# Antibody Fv design against fungal ribosomal protein eL22

The target is fungal eL22, a protein of the large ribosomal subunit. The antibody Fv sits on a site made mostly of loops, where hydrophobic side chains lie beside acidic ones.

Target sequence: MAIIKPAPIPSRKFVIDCTKPVNDGVFDVALFEKFLHDRIKVHGKTGNLDHIVNVSRSGAVVTISVQNIEFSKRYLKYLSKKFLKKNSLKDWLRVVSLDKATYQLRYYNINADAAEESSDEE

Starting Fv: VH: QVQLQQSGPRLVRPSQTLSLTCAISGDSISRRGVRWNWIRQSPSRGLEWLGYTKYSSGWGNDYAVSVKSRITVNPDTSRNQFTLQLNSVTPEDTALYYCARDTLEQGLEYWGQGTLVTVSS VL: QSALTQPASVSGSPGQSITISCTGTSSDFVNYGLMSWYQQHPDKAPKVLLYYVNKRASGVSSRFSGSKSGNTASLTISGLQAEDQADYHCSSLVNFKIIVFGGGTKLTVL

Structure prediction before any mutation:
Amino acid sequence: MAIIKPAPIPSRKFVIDCTKPVNDGVFDVALFEKFLHDRIKVHGKTGNLDHIVNVSRSGAVVTISVQNIEFSKRYLKYLSKKFLKKNSLKDWLRVVSLDKATYQLRYYNINADAAEESSDEE
Amino acid sequence: QVQLQQSGPRLVRPSQTLSLTCAISGDSISRRGVRWNWIRQSPSRGLEWLGYTKYSSGWGNDYAVSVKSRITVNPDTSRNQFTLQLNSVTPEDTALYYCARDTLEQGLEYWGQGTLVTVSS
Amino acid sequence: QSALTQPASVSGSPGQSITISCTGTSSDFVNYGLMSWYQQHPDKAPKVLLYYVNKRASGVSSRFSGSKSGNTASLTISGLQAEDQADYHCSSLVNFKIIVFGGGTKLTVL
């Protein structure tokens, strides 16, 4: 009988870059950091990250480090959109994927033709 | 370059509906991240924001409490314009009316030329 | 009964600096408020001068500057010139939805 070991759950790091709206004075990144800390579920519970998830901020950039659980990048997009809606920003800002580990907050494109919205897909 | 051109009658009788139109060139009324506002100005009240229409996941509005029961701002996508309708006007509604576009990045950067509307018998 | 209070008039001589204040009458109106300043010459629409307290709009002279402390924003015009004679309006974007204006300030250049 072969012994099958489960694959380890890799550590993951995600970034949410809030630089543009923070520099413009329209986005409270400290409040966003706290919201993520309070709303991220670990073992089905919010409000306690149990050293499994670390939410930190350097300037206008929020970093989420995750160990030993399954954690999706899309879950962070969902929470980010909830924060924007709660703070009446969802019509002004969108959450754009830059790469496999990074989201960025951007304004809707004021000067572009209408066909520039496809980057929201993952 | 965005330009806003206003039109509509300059005299309205009390109890009637005030209707104004703002035609947009150099931008689309359906552009996300912008709002299409009506603002009025009178000597007694200065500048007064009335409300807007916007497009996001559909068309939406917010209106100033002072006029909320009487105001409608409607888009017309086929003509790339938006309208103000203010019902049951009184002489207190006499003002210089402006349309204006705002964004979060730049505020009310584009204004129409203004339309002086007199409400009297 | 504006939510934002401005002096009704100010005056200054060419070359002087003047400051126009804009004070919120309620913290609910200034909470997360984005303060802007508009210049309006007679028979013209308002023209944006400053966004977000102190960011100058394109083409606006560096003589115009802004600041905010608590519930009070200030517009400062340095090196006052005759063409600065106009009405000046402050505004706030309250809760990212509602626009409120100050009562306006008439600037006279002596």

All structures here are models of the complex, and all outcomes are predicted from them rather than measured. Binder residues are marked HC (heavy chain) or LC (light chain) and numbered sequentially along each chain. Each mutant is built on and compared with the reference, the best design so far.

In the starting model, HC Leu104 lies against target Val26, Trp92 and Tyr107, while LC Phe96 covers target Val26, Ser88 and Leu89. HC Lys54 and HC Ser56 engage target Asp91, and LC Lys55 pairs with target Asp24.

## CDR-H1 and the edge near target Asp24

HC R31V+R35F comes out behind in the prediction. In the reference, HC Arg31 rests against target Ile110 and hydrogen-bonds to its backbone, and HC Arg35 contacts target Trp92. The mutant cannot be placed reliably on the target, so its contacts are unknown, and neither mutation can be blamed alone.

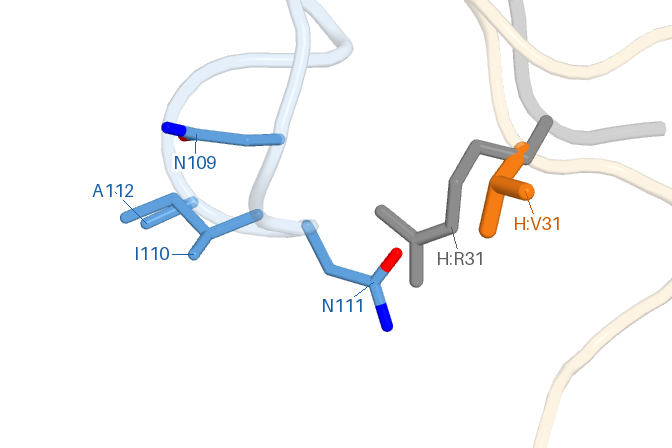
HC R31V near target Asn109, Ile110 and Asn111, with the old side chain in gray, the new one in orange and target residues in blue. Each close-up shows one of several predicted models, with close polar atoms joined by dashes; the text follows the consensus of the predictions, so the two can differ.

With HC E105R + LC Y32N, the modelled interaction is essentially unchanged. HC Arg105 keeps the glutamate's contact with target Tyr107 and forms a salt bridge to target Asp24, but LC Lys55 loses its own bridge to that aspartate. The two changes may cancel. LC position 32 has no persistent target contact in either model, and the starting Fv remains the reference.

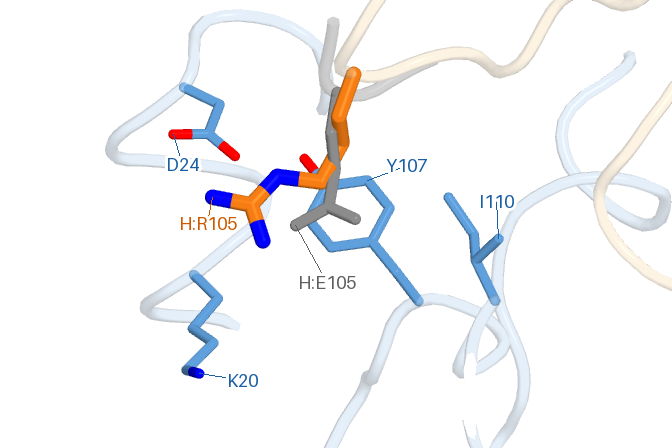
HC E105R with target Lys20, Asp24, Tyr107 and Ile110.

HC G33Y is predicted to destabilize the complex severely. The glycine only grazes target Asp91, Trp92 and Tyr108, and the tyrosine mutant has no dependable binding mode. A ring may not fit here, or the loop may need glycine's backbone freedom.

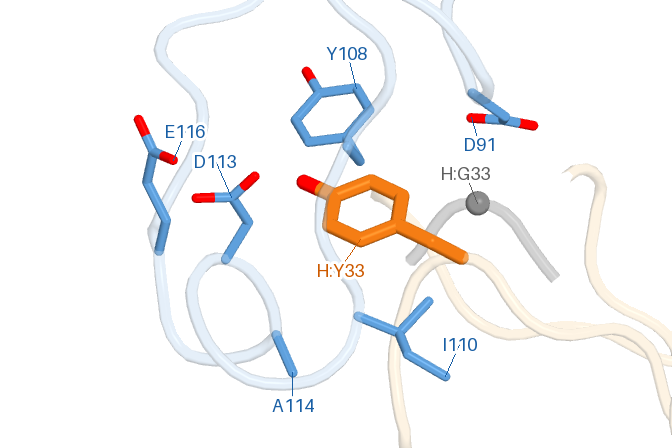
HC G33Y with target Asp91, Tyr108 and Ile110.

The HC R31G+G33K mutant is expected to be a much weaker binder. It removes the arginine that meets target Ile110 and puts a long side chain where glycine skims the target. Lysine could in principle pair with target Asp91, but no trustworthy pose emerges to support that.

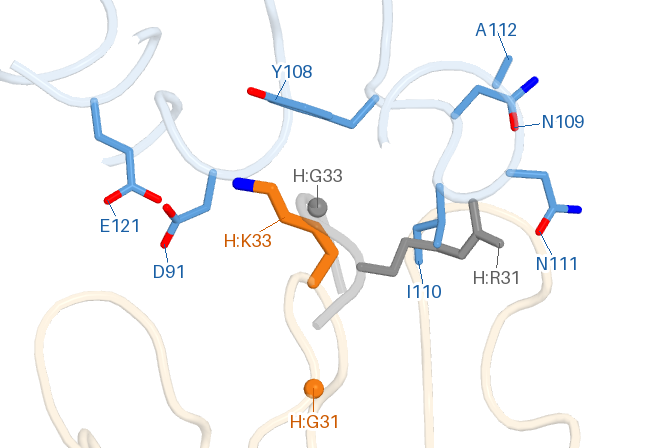
HC R31G+G33K with target Asp91, Tyr108, Asn109 and Ile110.

HC R35H is predicted to stabilize the complex greatly and becomes the reference. Histidine keeps the arginine's contact with target Trp92 and adds a hydrogen bond to target Asp91. HC Gly33 now forms a backbone-to-backbone hydrogen bond with that aspartate, and LC Tyr32 gains contact with target Gly25 and Asp28. A compact polar ring probably lets CDR-H1 settle against the target loop. The phenylalanine tried earlier could not donate histidine's hydrogen bond, though that mutant carries a second change.

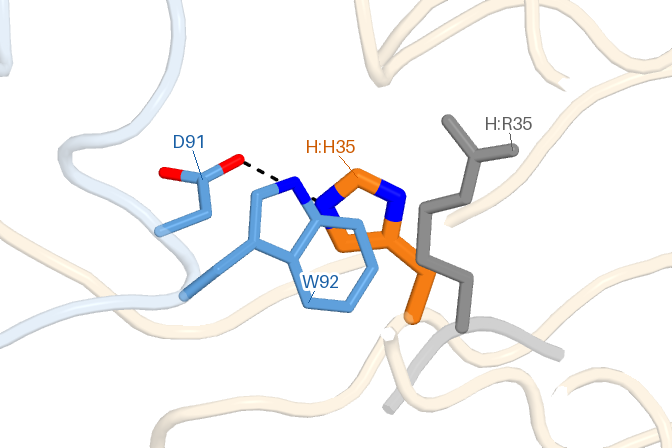
HC R35H beside target Asp91 and Trp92.

HC R32T comes out level in the prediction and is not kept. Threonine preserves the packing against target Tyr108 but gives up the arginine's hydrogen bond to it. Elsewhere, HC Ser56 gains a backbone hydrogen bond to target Lys90, LC Tyr32 leaves target Gly25, and LC Tyr52 loses contacts with target Asp24 and Tyr107. The arginine's hydrogen bond appears dispensable.

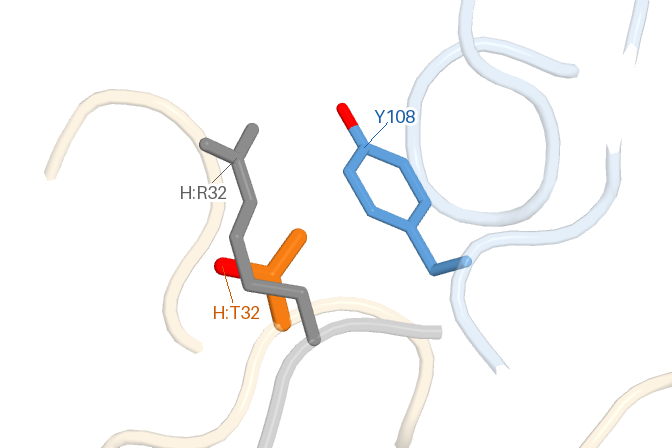
HC R32T beside target Tyr108.

## CDR-L1 and the loop around target Asp91

The modelled interaction gets stronger with LC V30G, which joins HC R35H in the reference. Neither valine nor glycine stays in contact with the target. HC Glu105 no longer sits close to the like-charged target Asp24, while LC Tyr32 loses its contacts with target Gly25 and Asp28. Reduced repulsion may contribute, but the contacts give no clear explanation.

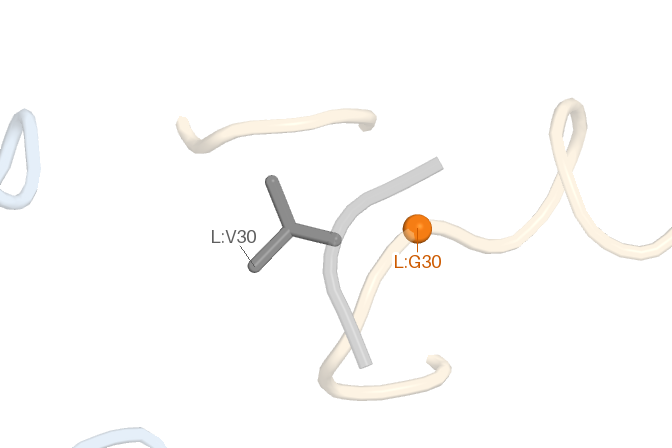
LC V30G, with no target residue near enough to draw.

HC G33K falls far behind in the prediction. The reference glycine bonds through its backbone to that of target Asp91, whereas the mutant finds no reliable placement. Lysine is thus poorly tolerated even with HC Arg31 intact, which again suggests limited room or a backbone that needs glycine.

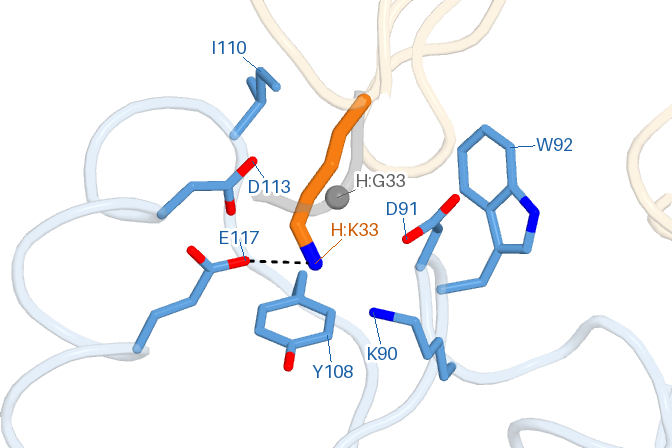
HC G33K with target Lys90, Asp91, Trp92 and Tyr108.

HC S56I + LC N95H is expected to hurt substantially. The serine's hydrogen bond to target Asp91 gives way to isoleucine packing against target Asp91 and Tyr108. HC Ser57 switches its hydrogen bond from target Lys90 to Glu121, and HC Arg32 and LC Tyr32 gain contact with target Ala114 and Asp28, respectively. LC position 95 only brushes target Ser88 either way. Replacing a carboxylate's polar partner with hydrocarbon is a plausible cost, although the two mutations are not separated.

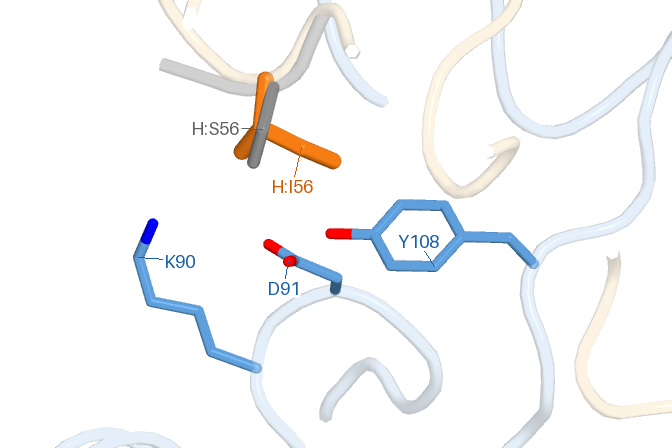
HC S56I with target Lys90, Asp91 and Tyr108, the old binder overlaid on the new pose.

For HC G33N + LC K55A, the modelled interaction gets much weaker. In the reference, these positions supply the backbone bond to target Asp91 and the salt bridge to target Asp24. The mutant's pose is too uncertain to read, though alanine cannot form a salt bridge. The result fits the other HC Gly33 replacements and leaves the separate cost of LC K55A unknown.

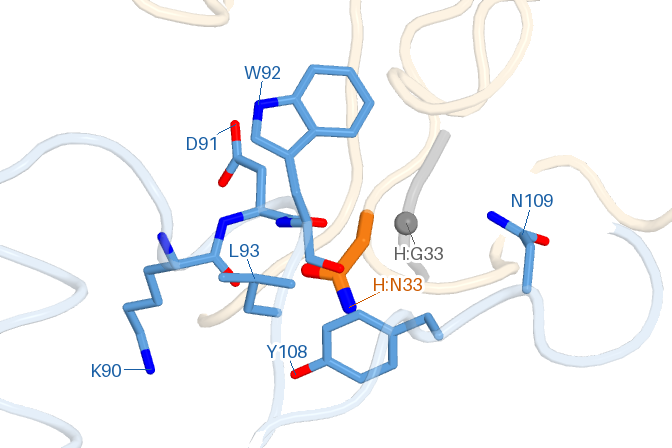
HC G33N overlaid on the earlier design's pose, with target Lys90, Asp91, Trp92 and Tyr108.

## The CDR3 loops and CDR-H2

HC Q106V + LC N95H is expected to be a weaker binder. HC position 106 has no lasting target contact before or after, and LC position 95 still just grazes target Ser88. LC Tyr52 gains packing against target Asp24 and a hydrogen bond to target Tyr107, while HC Glu105 again approaches target Asp24. Repulsion is a possible factor, but the mutated residues' own contacts do not explain the loss.

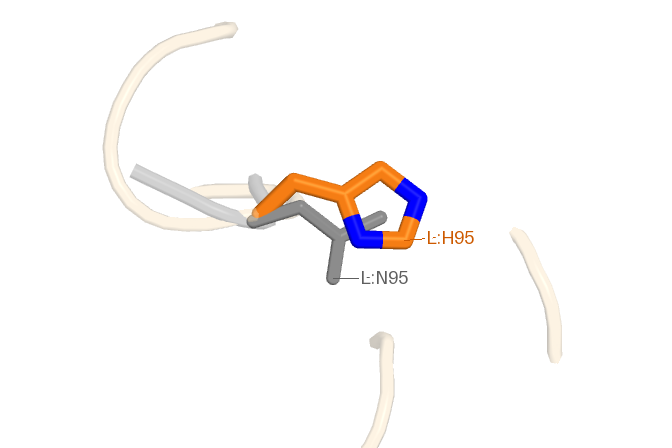
LC N95H, with no target residue within drawing distance.

HC D102S + LC S58R makes little difference to the prediction, so the reference stands. Serine, like aspartate, scarcely reaches target Trp92, and LC position 58 has no steady partner on the target. HC Leu104 loses contact with target Tyr107. The LC Tyr52 and HC Glu105 changes seen in the previous mutant recur, so they alone are unlikely to explain that mutant's result.

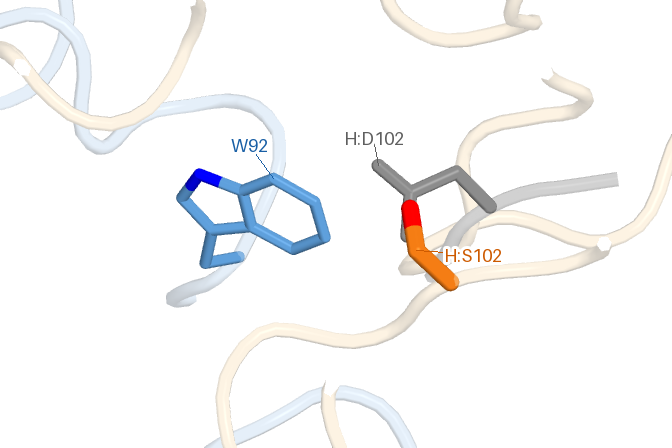
HC D102S beside target Trp92.

HC S56R is predicted to destabilize the complex. Arginine gives up the hydrogen bond to target Asp91 and bonds instead to target Tyr108 and the backbone of target Lys90, lying against that lysine with their positive charges close. HC Ser57 loses its bond to the same lysine, and LC Tyr32 gains contact with target Asp28. Both replacements of HC Ser56 break the same serine hydrogen bonds, suggesting that a small hydroxyl suits this spot.

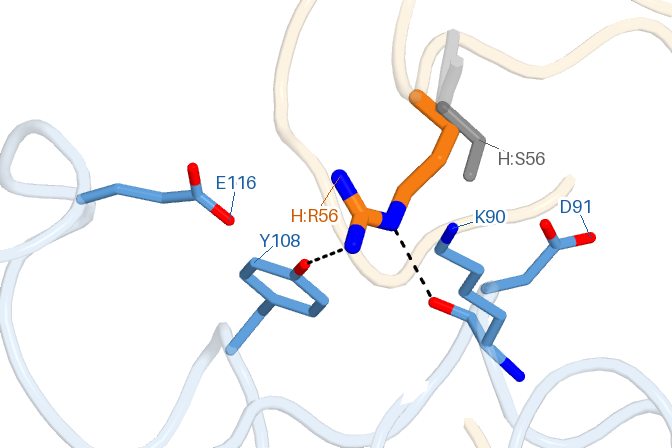
HC S56R with target Lys90, Asp91, Tyr108 and Glu116.

HC D102L+E105Q comes out ahead in the prediction and becomes the reference. HC Leu102 packs against target Trp92, which the aspartate hardly reaches. HC Gln105 keeps the contact with target Tyr107, adds one with target Ile110 and hydrogen-bonds to the backbone of target Tyr108. HC Gln106 also meets target Ile110. Earlier mutants that remove either acid come out level, so the new packing and hydrogen bond probably matter more than charge removal. Neither mutation is tested alone.

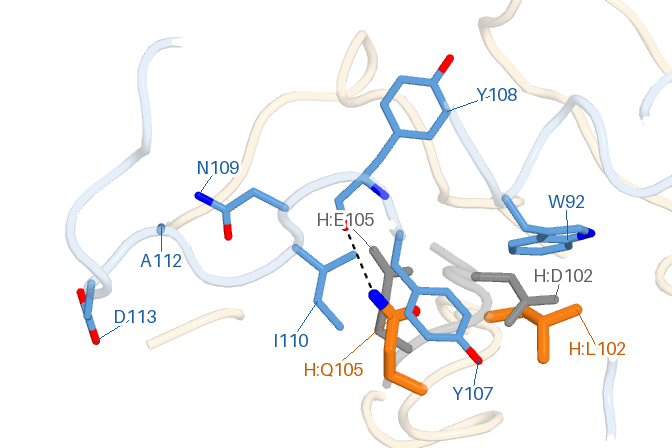
HC D102L+E105Q with target Trp92, Tyr107, Tyr108 and Ile110.

## The interface as a whole

The best design carries HC R35H+D102L+E105Q and LC V30G. It is expected to be a much stronger binder than the starting Fv, and its interface is modelled with confidence.

Final Fv: VH: QVQLQQSGPRLVRPSQTLSLTCAISGDSISRRGVHWNWIRQSPSRGLEWLGYTKYSSGWGNDYAVSVKSRITVNPDTSRNQFTLQLNSVTPEDTALYYCARLTLQQGLEYWGQGTLVTVSS VL: QSALTQPASVSGSPGQSITISCTGTSSDFGNYGLMSWYQQHPDKAPKVLLYYVNKRASGVSSRFSGSKSGNTASLTISGLQAEDQADYHCSSLVNFKIIVFGGGTKLTVL

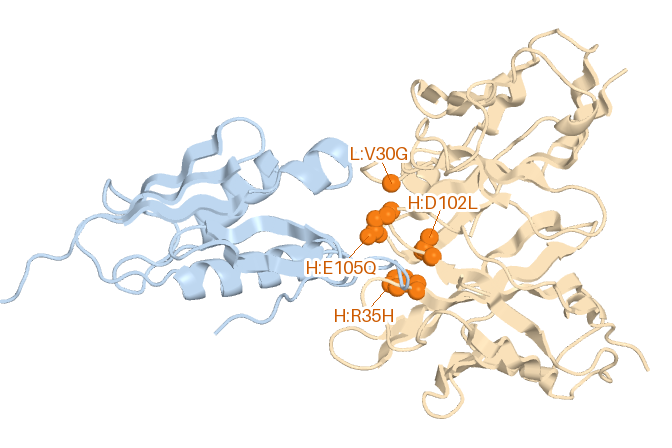
The final complex, with the target in pale blue, the binder in pale orange and side chains that differ from the start as orange spheres.

The predictions favor compact polar partners around target Asp91: histidine at HC 35, serine at HC 56 and the backbone of HC Gly33, alongside the salt bridge from HC Lys54. Over target Val26, Trp92 and Tyr107, the models place the hydrophobic side chains of HC Leu104 and LC Phe96, though these, like HC Lys54, are never varied. In CDR-H3, the favored pair is leucine at HC 102 against target Trp92 and a neutral amide at HC 105 reaching the backbone of target Tyr108. Target Asp24 keeps a positive partner in LC Lys55, and glycine at LC 30 seems to help indirectly.

Above all, the predictions argue against replacing HC Gly33. They also disfavor bulky residues at HC 56, even ones that make new contacts, and offer no support for removing HC Arg31 or introducing LC His95, although those two changes appear only in double mutants.